Substitutions in a nanobody against a Hymenobacter DUF4189 protein

The target is a DUF4189 domain-containing protein from Hymenobacter.

Target sequence: MKAFLFLAAFILFPLAKSNAQTAAYLCSQTGAYGYCYGNSNVNGCAYNMCVKYGGTSPYSVFSTSSKGYGALVVGTGSNGVRVIGASGGYSSGADAVNRAKNECISRGGQNIYVADTWNDQN

Starting nanobody, numbered sequentially along the chain: QVQLVESGGGLVQAGGSLRLSCAASGRTYSGPAMGWFRQAPGKEREFVAAIRRVGGTTYYADSVKGRFTISRDNAKNTVYLQMNSLKPEDTAVYYCAAFGQPDLDLSADGADYWGQGTQVTVSS

This is the structural model for those sequences.
Amino acid sequence: MKAFLFLAAFILFPLAKSNAQTAAYLCSQTGAYGYCYGNSNVNGCAYNMCVKYGGTSPYSVFSTSSKGYGALVVGTGSNGVRVIGASGGYSSGADAVNRAKNECISRGGQNIYVADTWNDQN
Amino acid sequence: QVQLVESGGGLVQAGGSLRLSCAASGRTYSGPAMGWFRQAPGKEREFVAAIRRVGGTTYYADSVKGRFTISRDNAKNTVYLQMNSLKPEDTAVYYCAAFGQPDLDLSADGADYWGQGTQVTVSS
């Protein structure tokens, strides 16, 4: 029935800008990434950074509206292409780093390193 | 939108010292590293020093090693350049820069954000 294709409505594309405090994007094909925090448009900022550095098909790997500690971990995936793990909104910098490491490892990251840390409470 | 604001430039006699500061304004992150470039009249902008946010690794141009020290206060998003034993050849506009990727390219093309510059003049 046509009225139920209003479900186009419930499949509404959330076009509203996120109130996210932190976002990270990765392009699995090229290993390009971007991340931003404490910005008025962190999703757009992170996406555009990924594109700037060679991302042909960026996808979101992390987003949160929570303030707090965050981290970025970079590694090399099993296919030789860069991968990342990201975190944010933690009450502890150590917990943020541990989460970002685990995320990077779960994407196959090896030779990982902590590329950045921040505290987005200020 | 990262904005970098330099301060601390001025006129100093050879052998003297100056300390430059660069503050990143707002809560927007400036990248995994920040540093300094300089440009003398008629010359291209050249790398001076950089420092990583995590681990604090420092990098220096050969011409300033042993005389300049870069440091960072992560809580204030501020980097400092302590310049000692200044020479007339150090006369230039000094630019703060921020690098957006952990794979640092220490050329001017590798920096993503720039300050407006602060003049340092070393008189003989």
């Amino acid at each position: 029935m046509k009225a139920f294709l209003f479900l186009a409505a419930f499949i509404l594309f959330p076009l509203a800008k996120s109130n996210a405090q932190t976002a990270a994007y990765l392009c699995s094909q090229t290993g390009a990434y971007g991340y931003c925090y404490g910005n008025s448009n962190v999703n757009g900022c992170a996406y555009n950074m990924c594109v700037k550095y060679g991302g042909t098909s960026p996808y979101s790997v992390f987003s949160t509206s929570s303030k707090g500690y965050g981290a970025l971990v970079v590694g090399t995936g099993s296919n030789g292409v860069r991968v990342i793990g990201a975190s944010g909104g933690y009450s502890s910098g150590a917990d943020a780093v541990n989460r970002a490491k685990n995320e990077c490892i779960s994407r196959g990251g090896q030779n990982i390193y902590v590329a950045d840390t921040w505290n987005d409470q200020n | 939108q990262v904005q970098l604001v330099e301060s601390g430039g001025g006129l100093v006699q050879a052998g003297g010292s100056l300390r430059l500061s660069c503050a990143a304004s707002g809560r927007t992150y400036s990248g995994p590293a920040m540093g300094w470039f300089r440009q003398a009249p008629g010359k291209e902008r050249e790398f001076v020093a950089a420092i990583r946010r995590v681990g604090g690794t420092t990098y220096y141009a050969d011409s300033v090693k042993g005389r300049f020290t870069i440091s960072r206060d992560n809580a204030k998003n501020t980097v400092y350049l302590q310049m000692n034993s200044l020479k007339p050849e150090d006369t230039a506009v000094y630019y703060c820069a921020a690098f957006g990727q952990p794979d640092l390219d220490l050329s001017a093309d590798g920096a993503d954000y720039w300050g407006q510059g602060t003049q340092v003049t070393v008189s003989s």

All structures and binding effects here come from computation, not experiment.

The first variant combines G100V and D103N in CDR3 and is predicted to weaken binding greatly. G100 lies at the edge of target M49 and Y53, where valine may not fit, and asparagine lacks the charge behind D103's salt bridge to target R82. The variant cannot be placed reliably, so both explanations are inferences. The starting design remains the parent, the best design so far, on which the next variant is built.

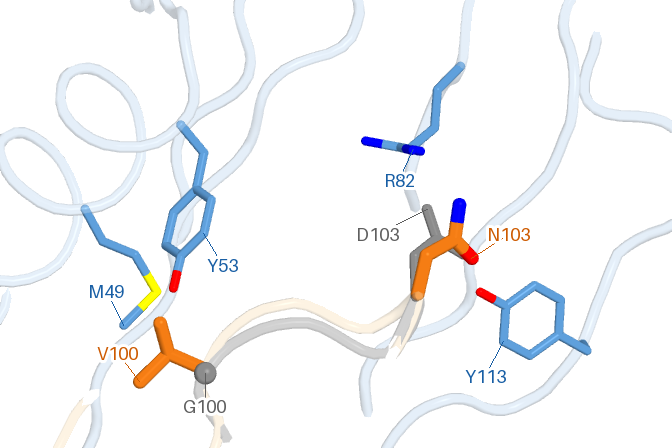
G100V and D103N are overlaid on the parent's pose, with old side chains gray, new ones orange, and target M49, Y53, R82 and Y113 blue. In every panel, a dashed line is a polar contact in that particular model; the text counts only contacts that most of the models share.

Y29F in CDR1 with D112W in CDR3 outperforms the parent in silico, and both substitutions are carried forward. Without its hydroxyl, ring 29 still packs against target Y35 and Y37 and also reaches C36 and M49. Position 112 trades a salt bridge to target K52 and a hydrogen bond to Y53 for packing along the helix at C45, N48, M49 and K52. Both rings plausibly help by covering nonpolar surface around M49. The backbone of binder G110 also gains a hydrogen bond to target Y53.

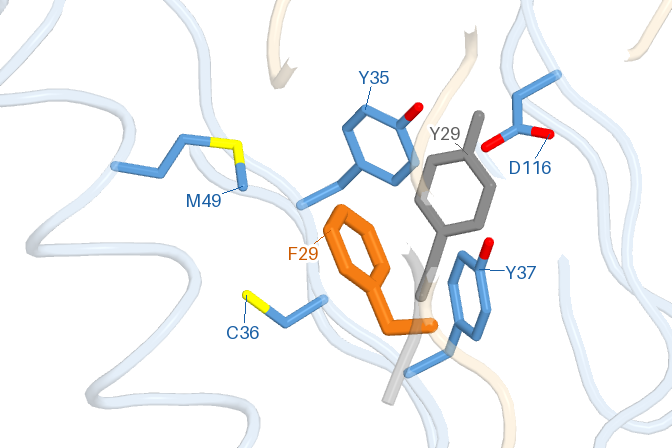
Y29F is shown with target Y35, C36, Y37 and M49.

R27V with F29M is predicted to be severely damaging. R27 only grazes the target, whereas F29 rests against target Y35, C36, Y37 and M49. Exchanging that flat ring for a flexible chain seems the likelier cost, though no dependable complex emerges to confirm it.

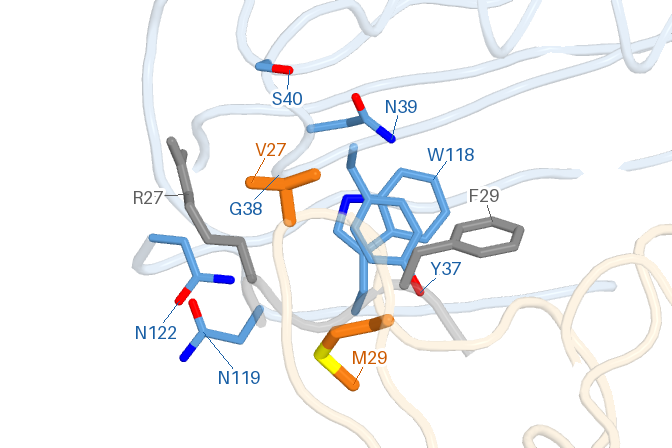
R27V and F29M appear near target Y37, G38, N39 and W118.

Q101W plus P102M underperforms badly in silico, leaving the binding mode uncertain. Q101 hydrogen-bonds to both the backbone and side chain of target Y33, a pattern tryptophan is unlikely to reproduce. P102 sits against target Y33, Y113 and A115, and its ring may also stiffen CDR3 as methionine cannot.

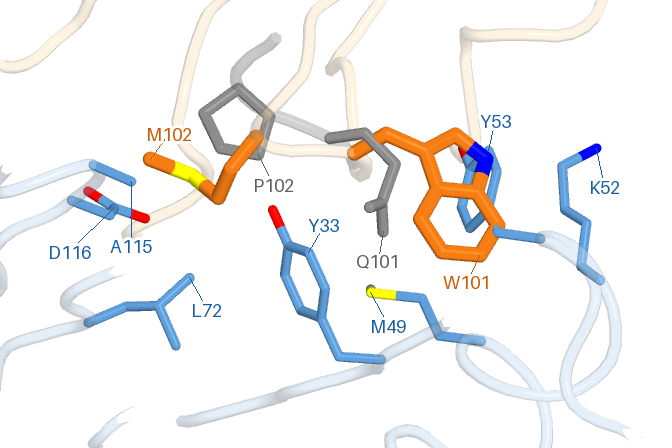
Q101W and P102M are overlaid on the parent's pose near target Y33, Y53 and A115.

Pairing R27Y with D103F is predicted to weaken binding sharply. R27 has little contact to lose, but D103 forms a salt bridge with target R82 and a hydrogen bond with Y113. A phenylalanine side chain can make neither, which may be why no convincing complex is found.

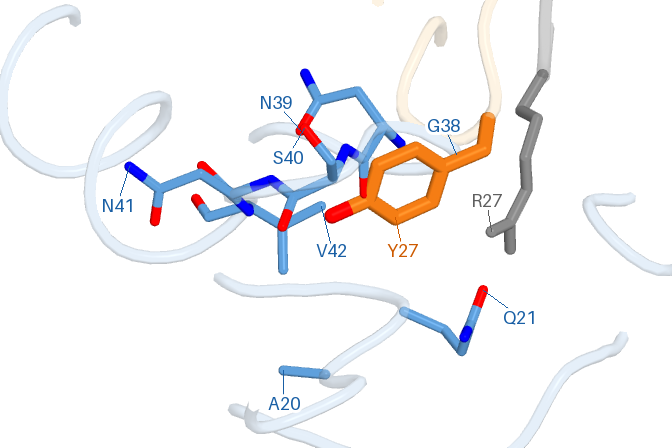
R27Y is overlaid on the parent's pose near target Q21, G38 and N39.

The variant with P102N and W112D falls far behind the parent in silico. It removes the proline beside target Y33 and A115 and the indole lying along the target helix. Its placement is unresolved, but making two packing residues polar probably strips away much of the nonpolar contact.

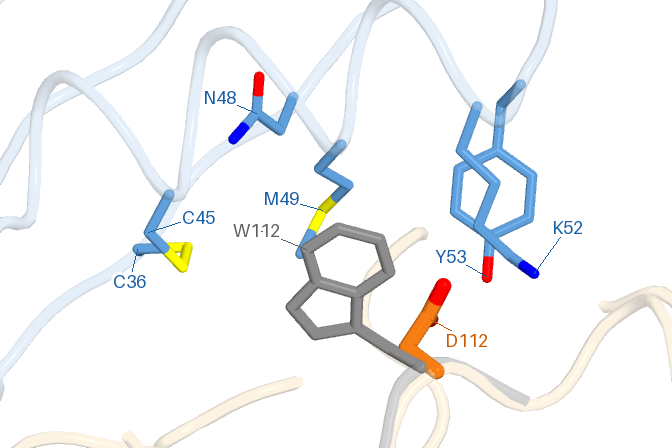
W112D is overlaid on the parent's pose beside target C45, N48, M49 and K52.

S30I with G110N is predicted to strengthen binding greatly, and this variant becomes the parent. Direct contacts do not explain the gain: S30 skimmed target Y37, I30 has no stable partner, and N110 keeps glycine's backbone hydrogen bond to target Y53. The loops may instead settle differently. Binder F29 gains a backbone hydrogen bond to target N39, and P102 reaches target Y35 and L72, while V54 leaves target D116 and W112 leaves target N48 and K52.

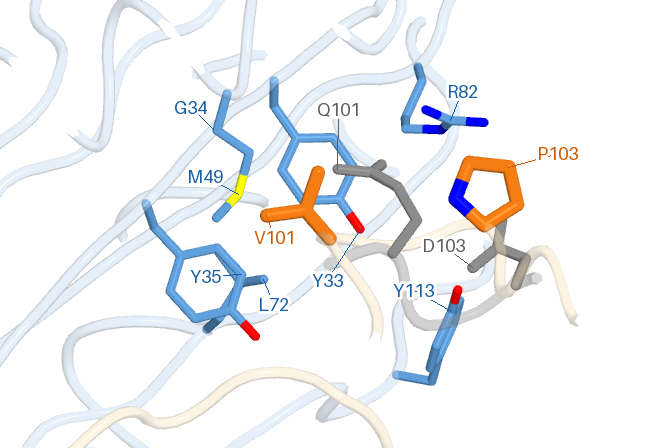
Q101V and D103P are overlaid on the parent's pose near target Y33, R82 and Y113.

That parent's predecessor also gives a variant with Q101V and D103P, which comes just before S30I and G110N in the order of testing and is predicted to be highly damaging. Valine cannot supply glutamine's side-chain hydrogen bonding at target Y33, and proline cannot replace the carboxylate facing target R82 and Y113. No reliable complex is obtained, and neither substitution is kept, so the parent from here on is the variant carrying S30I and G110N.

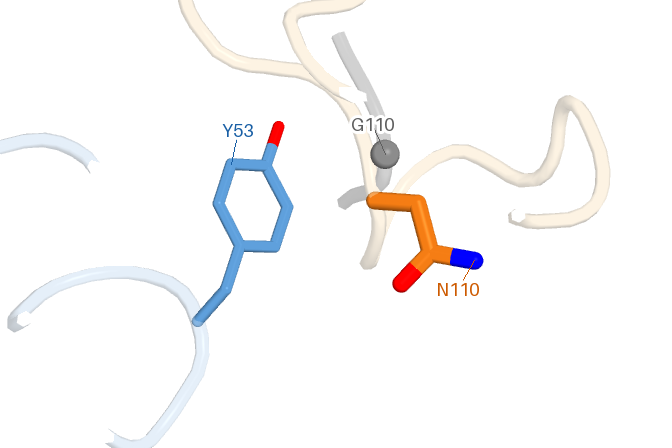
G110N is shown beside target Y53.

P102Y together with D109R is predicted to be very damaging, and no clear binding mode results. P102 nestles among target Y33, Y35, L72 and A115, where tyrosine may be too bulky. D109 only brushes target K52, but arginine would bring a like charge near that lysine.

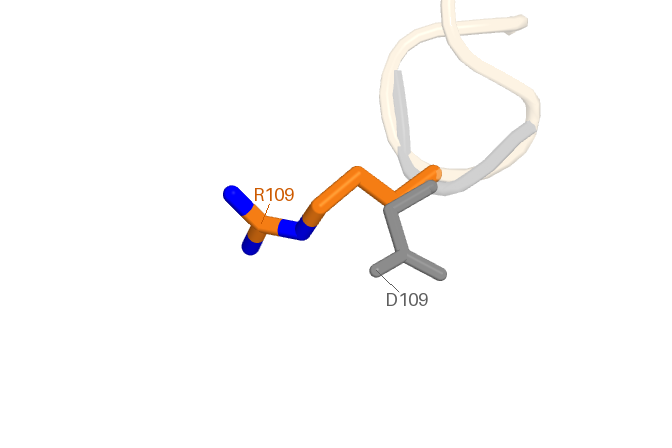
D109R is overlaid on the parent's pose, with no target residue close enough to draw.

Combining N110W and W112I underperforms the parent in silico. W110 keeps the backbone hydrogen bond to target Y53 and adds packing against it. I112, however, contacts target K52 and Y53 in place of C36, C45 and M49, and binder Q101 loses a hydrogen bond to target Y33. The added contacts apparently do not make up for leaving the sulfur-rich patch.

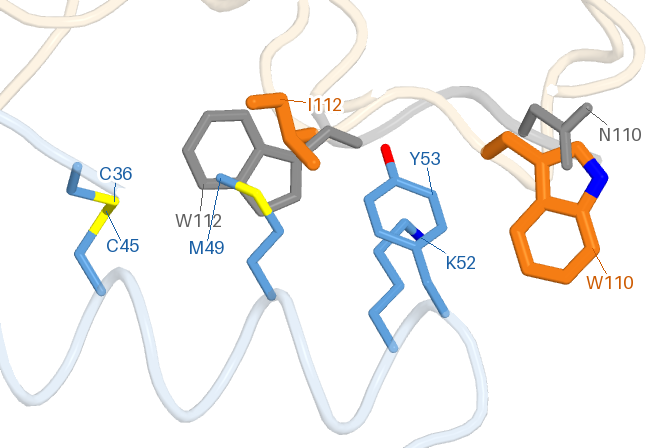
N110W and W112I are shown with target C36, C45, M49, K52 and Y53.

F29L with G100N is predicted to weaken binding substantially. Leucine retains target Y37 but loses Y35, C36 and the backbone hydrogen bond to N39. N100 touches target M49 and hydrogen-bonds to Y53, yet binder W112 loses target C36 and C45. Leucine may cover too little surface, or the new side chain at 100 may displace its neighbors.

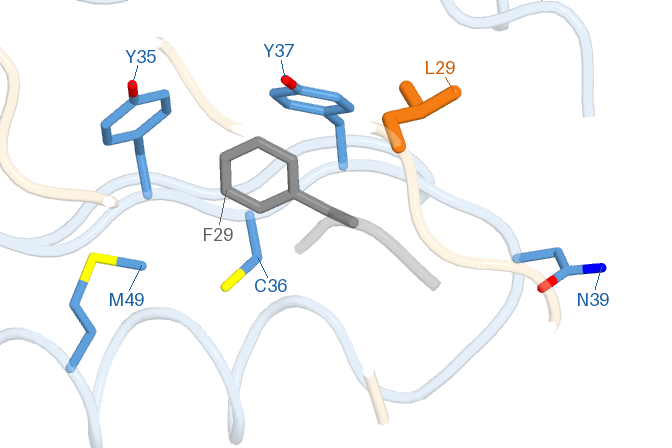
F29L appears with target Y35, C36, Y37, N39 and M49.

A variant carrying P32Q and G100K underperforms heavily in silico and has no trustworthy modelled complex. P32 makes only glancing contact with target Y35 and D116 but may shape CDR1. G100 holds its backbone within hydrogen-bonding reach of target Y53, and lysine would add bulk and positive charge near target K52.

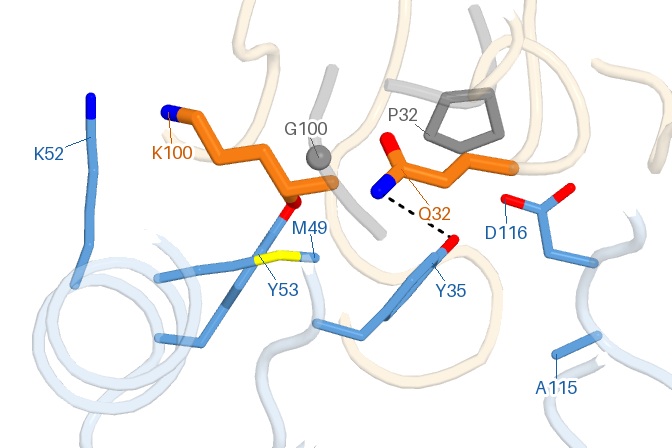
P32Q and G100K are shown with target Y35, K52, Y53 and D116.

S107G with W112D is predicted to be strongly damaging. Neither residue at 107 holds a target contact, although glycine could loosen the loop. D112 regains the salt bridge to target K52 and hydrogen bond to Y53, and still touches M49, but gives up C36 and C45. These polar bonds seem a poor exchange for the broad face of tryptophan.

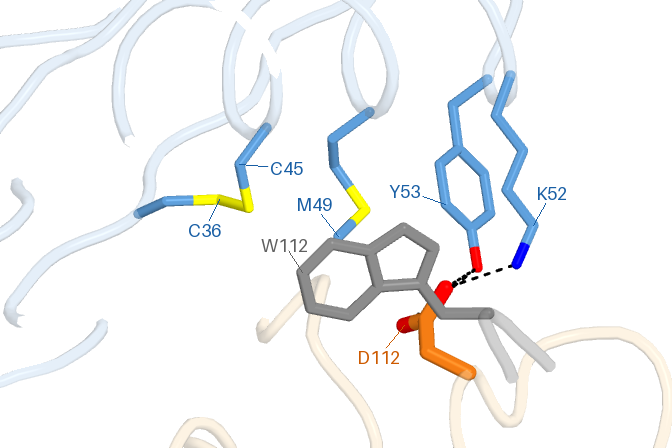
W112D is shown among target C36, C45, M49, K52 and Y53.

With F29V and W112L, predicted binding is much weaker. V29 keeps only target Y37, while L112 reaches target M49 and K52 but neither cysteine. Binder Q101 and P102 lose contacts too. Both new side chains are hydrophobic, which suggests that size and shape matter here as well as nonpolar character.

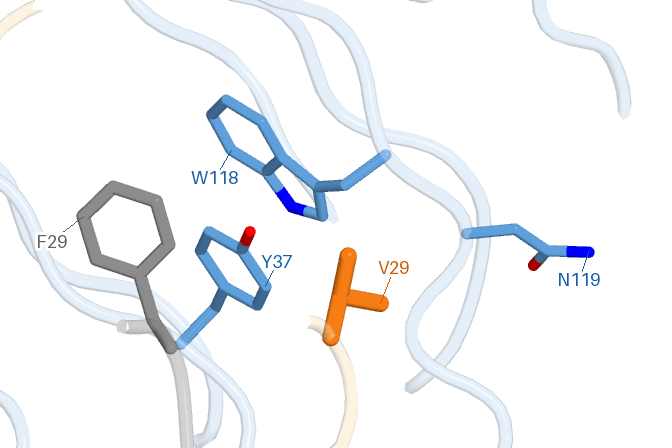
F29V is shown near target Y37, W118 and N119, with the parent overlaid on the variant's pose.

R27A and A33I, both in CDR1, are predicted to be advantageous together and are carried forward. Position 27 remains peripheral, and position 33 has no steady target contact before or after, so the benefit is probably indirect. Binder T28 gains a backbone hydrogen bond to target N39, R53 bonds to target Y37, and Q101 reaches target M49. In exchange, Q101 loses its bond to the side chain of target Y33, and W112 loses target C36.

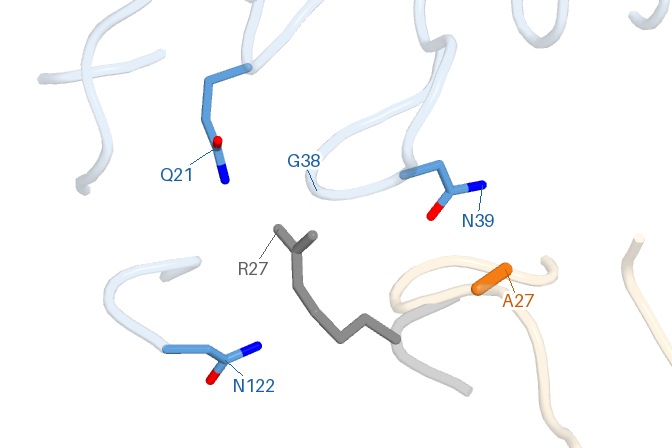
R27A appears near target Q21, G38, N39 and N122.

F29T plus W112I underperforms by a wide margin in silico. Threonine hydrogen-bonds to target N39 and the Y37 backbone but gives up Y35 and M49. I112 touches target K52 and Y53 while losing C45 and M49, and binder T28 and G100 lose hydrogen bonds. Again, new polar contacts do not appear to replace aromatic packing.

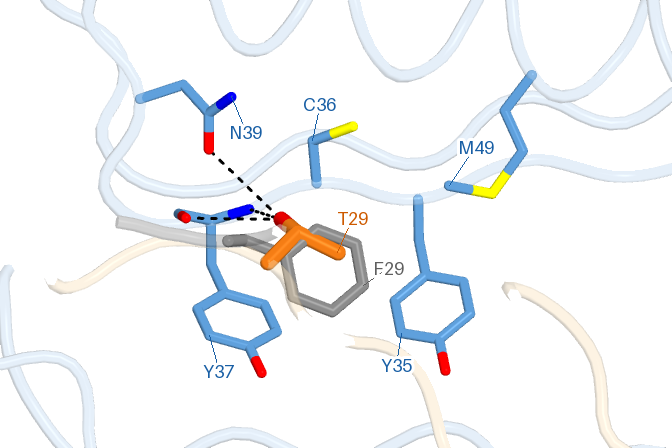
F29T is shown with target Y35, C36, Y37, N39 and M49.

P32F with Q101I is predicted to weaken binding severely. Phenylalanine may crowd the space beside target Y35 and D116, and isoleucine lacks the amide that Q101 offers to the backbone of target Y33. The variant's position is too uncertain to distinguish these explanations.

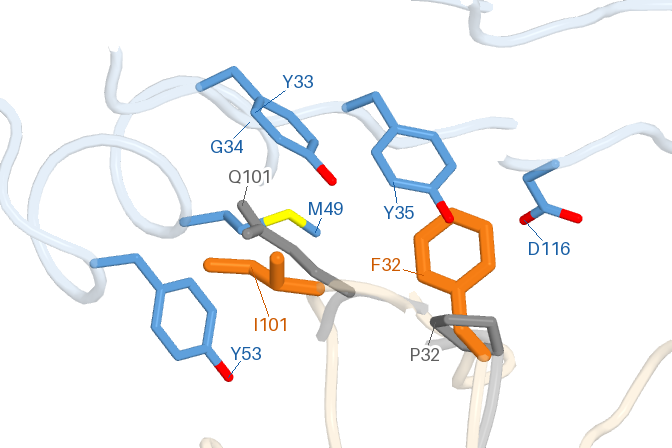
P32F and Q101I are overlaid on the parent's pose near target Y33, Y35, Y53 and D116.

The best design overall carries R27A, Y29F, S30I, A33I, G110N and D112W. It far outperforms the starting nanobody in silico, and its interface is modelled with confidence.

Final sequence: QVQLVESGGGLVQAGGSLRLSCAASGATFIGPIMGWFRQAPGKEREFVAAIRRVGGTTYYADSVKGRFTISRDNAKNTVYLQMNSLKPEDTAVYYCAAFGQPDLDLSADNAWYWGQGTQVTVSS

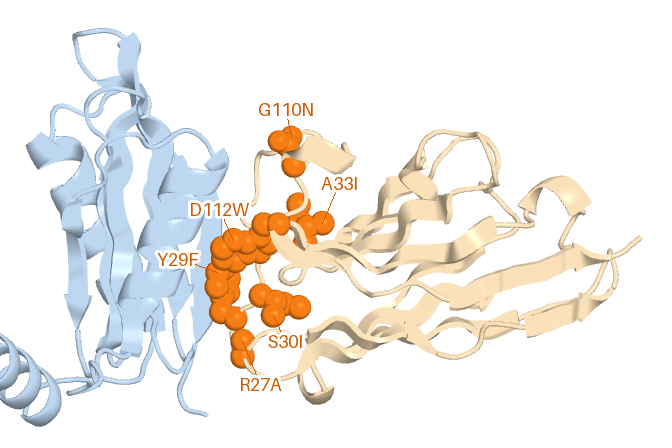
The final complex is shown with the target pale blue, the binder pale orange, and side chains that differ from the start as orange spheres.

The predictions favor two aromatic anchors on the binder: phenylalanine at 29 against target Y35, C36, Y37 and M49, and tryptophan at 112 against the target helix at C45, M49 and K52. In CDR3 they favor keeping glycine at 100 beside target Y53, glutamine at 101 for the target Y33 backbone, compact proline at 102 against target A115, and aspartate at 103 near target Y113 and R82. Binder R53, never varied, supplies a salt bridge to target D116, while the backbones of 28, 29 and 110 bond to target N39 or Y53. A27, I30, I33 and N110 accompany predicted gains, perhaps by shaping the loops.

The predictions disfavor smaller aliphatic or polar residues at the two anchors, and every tested variant that alters P32 or positions 100 to 103. Because the substitutions come in pairs, each single-position preference remains an inference, best supported at 29 and 112, where several replacements point the same way.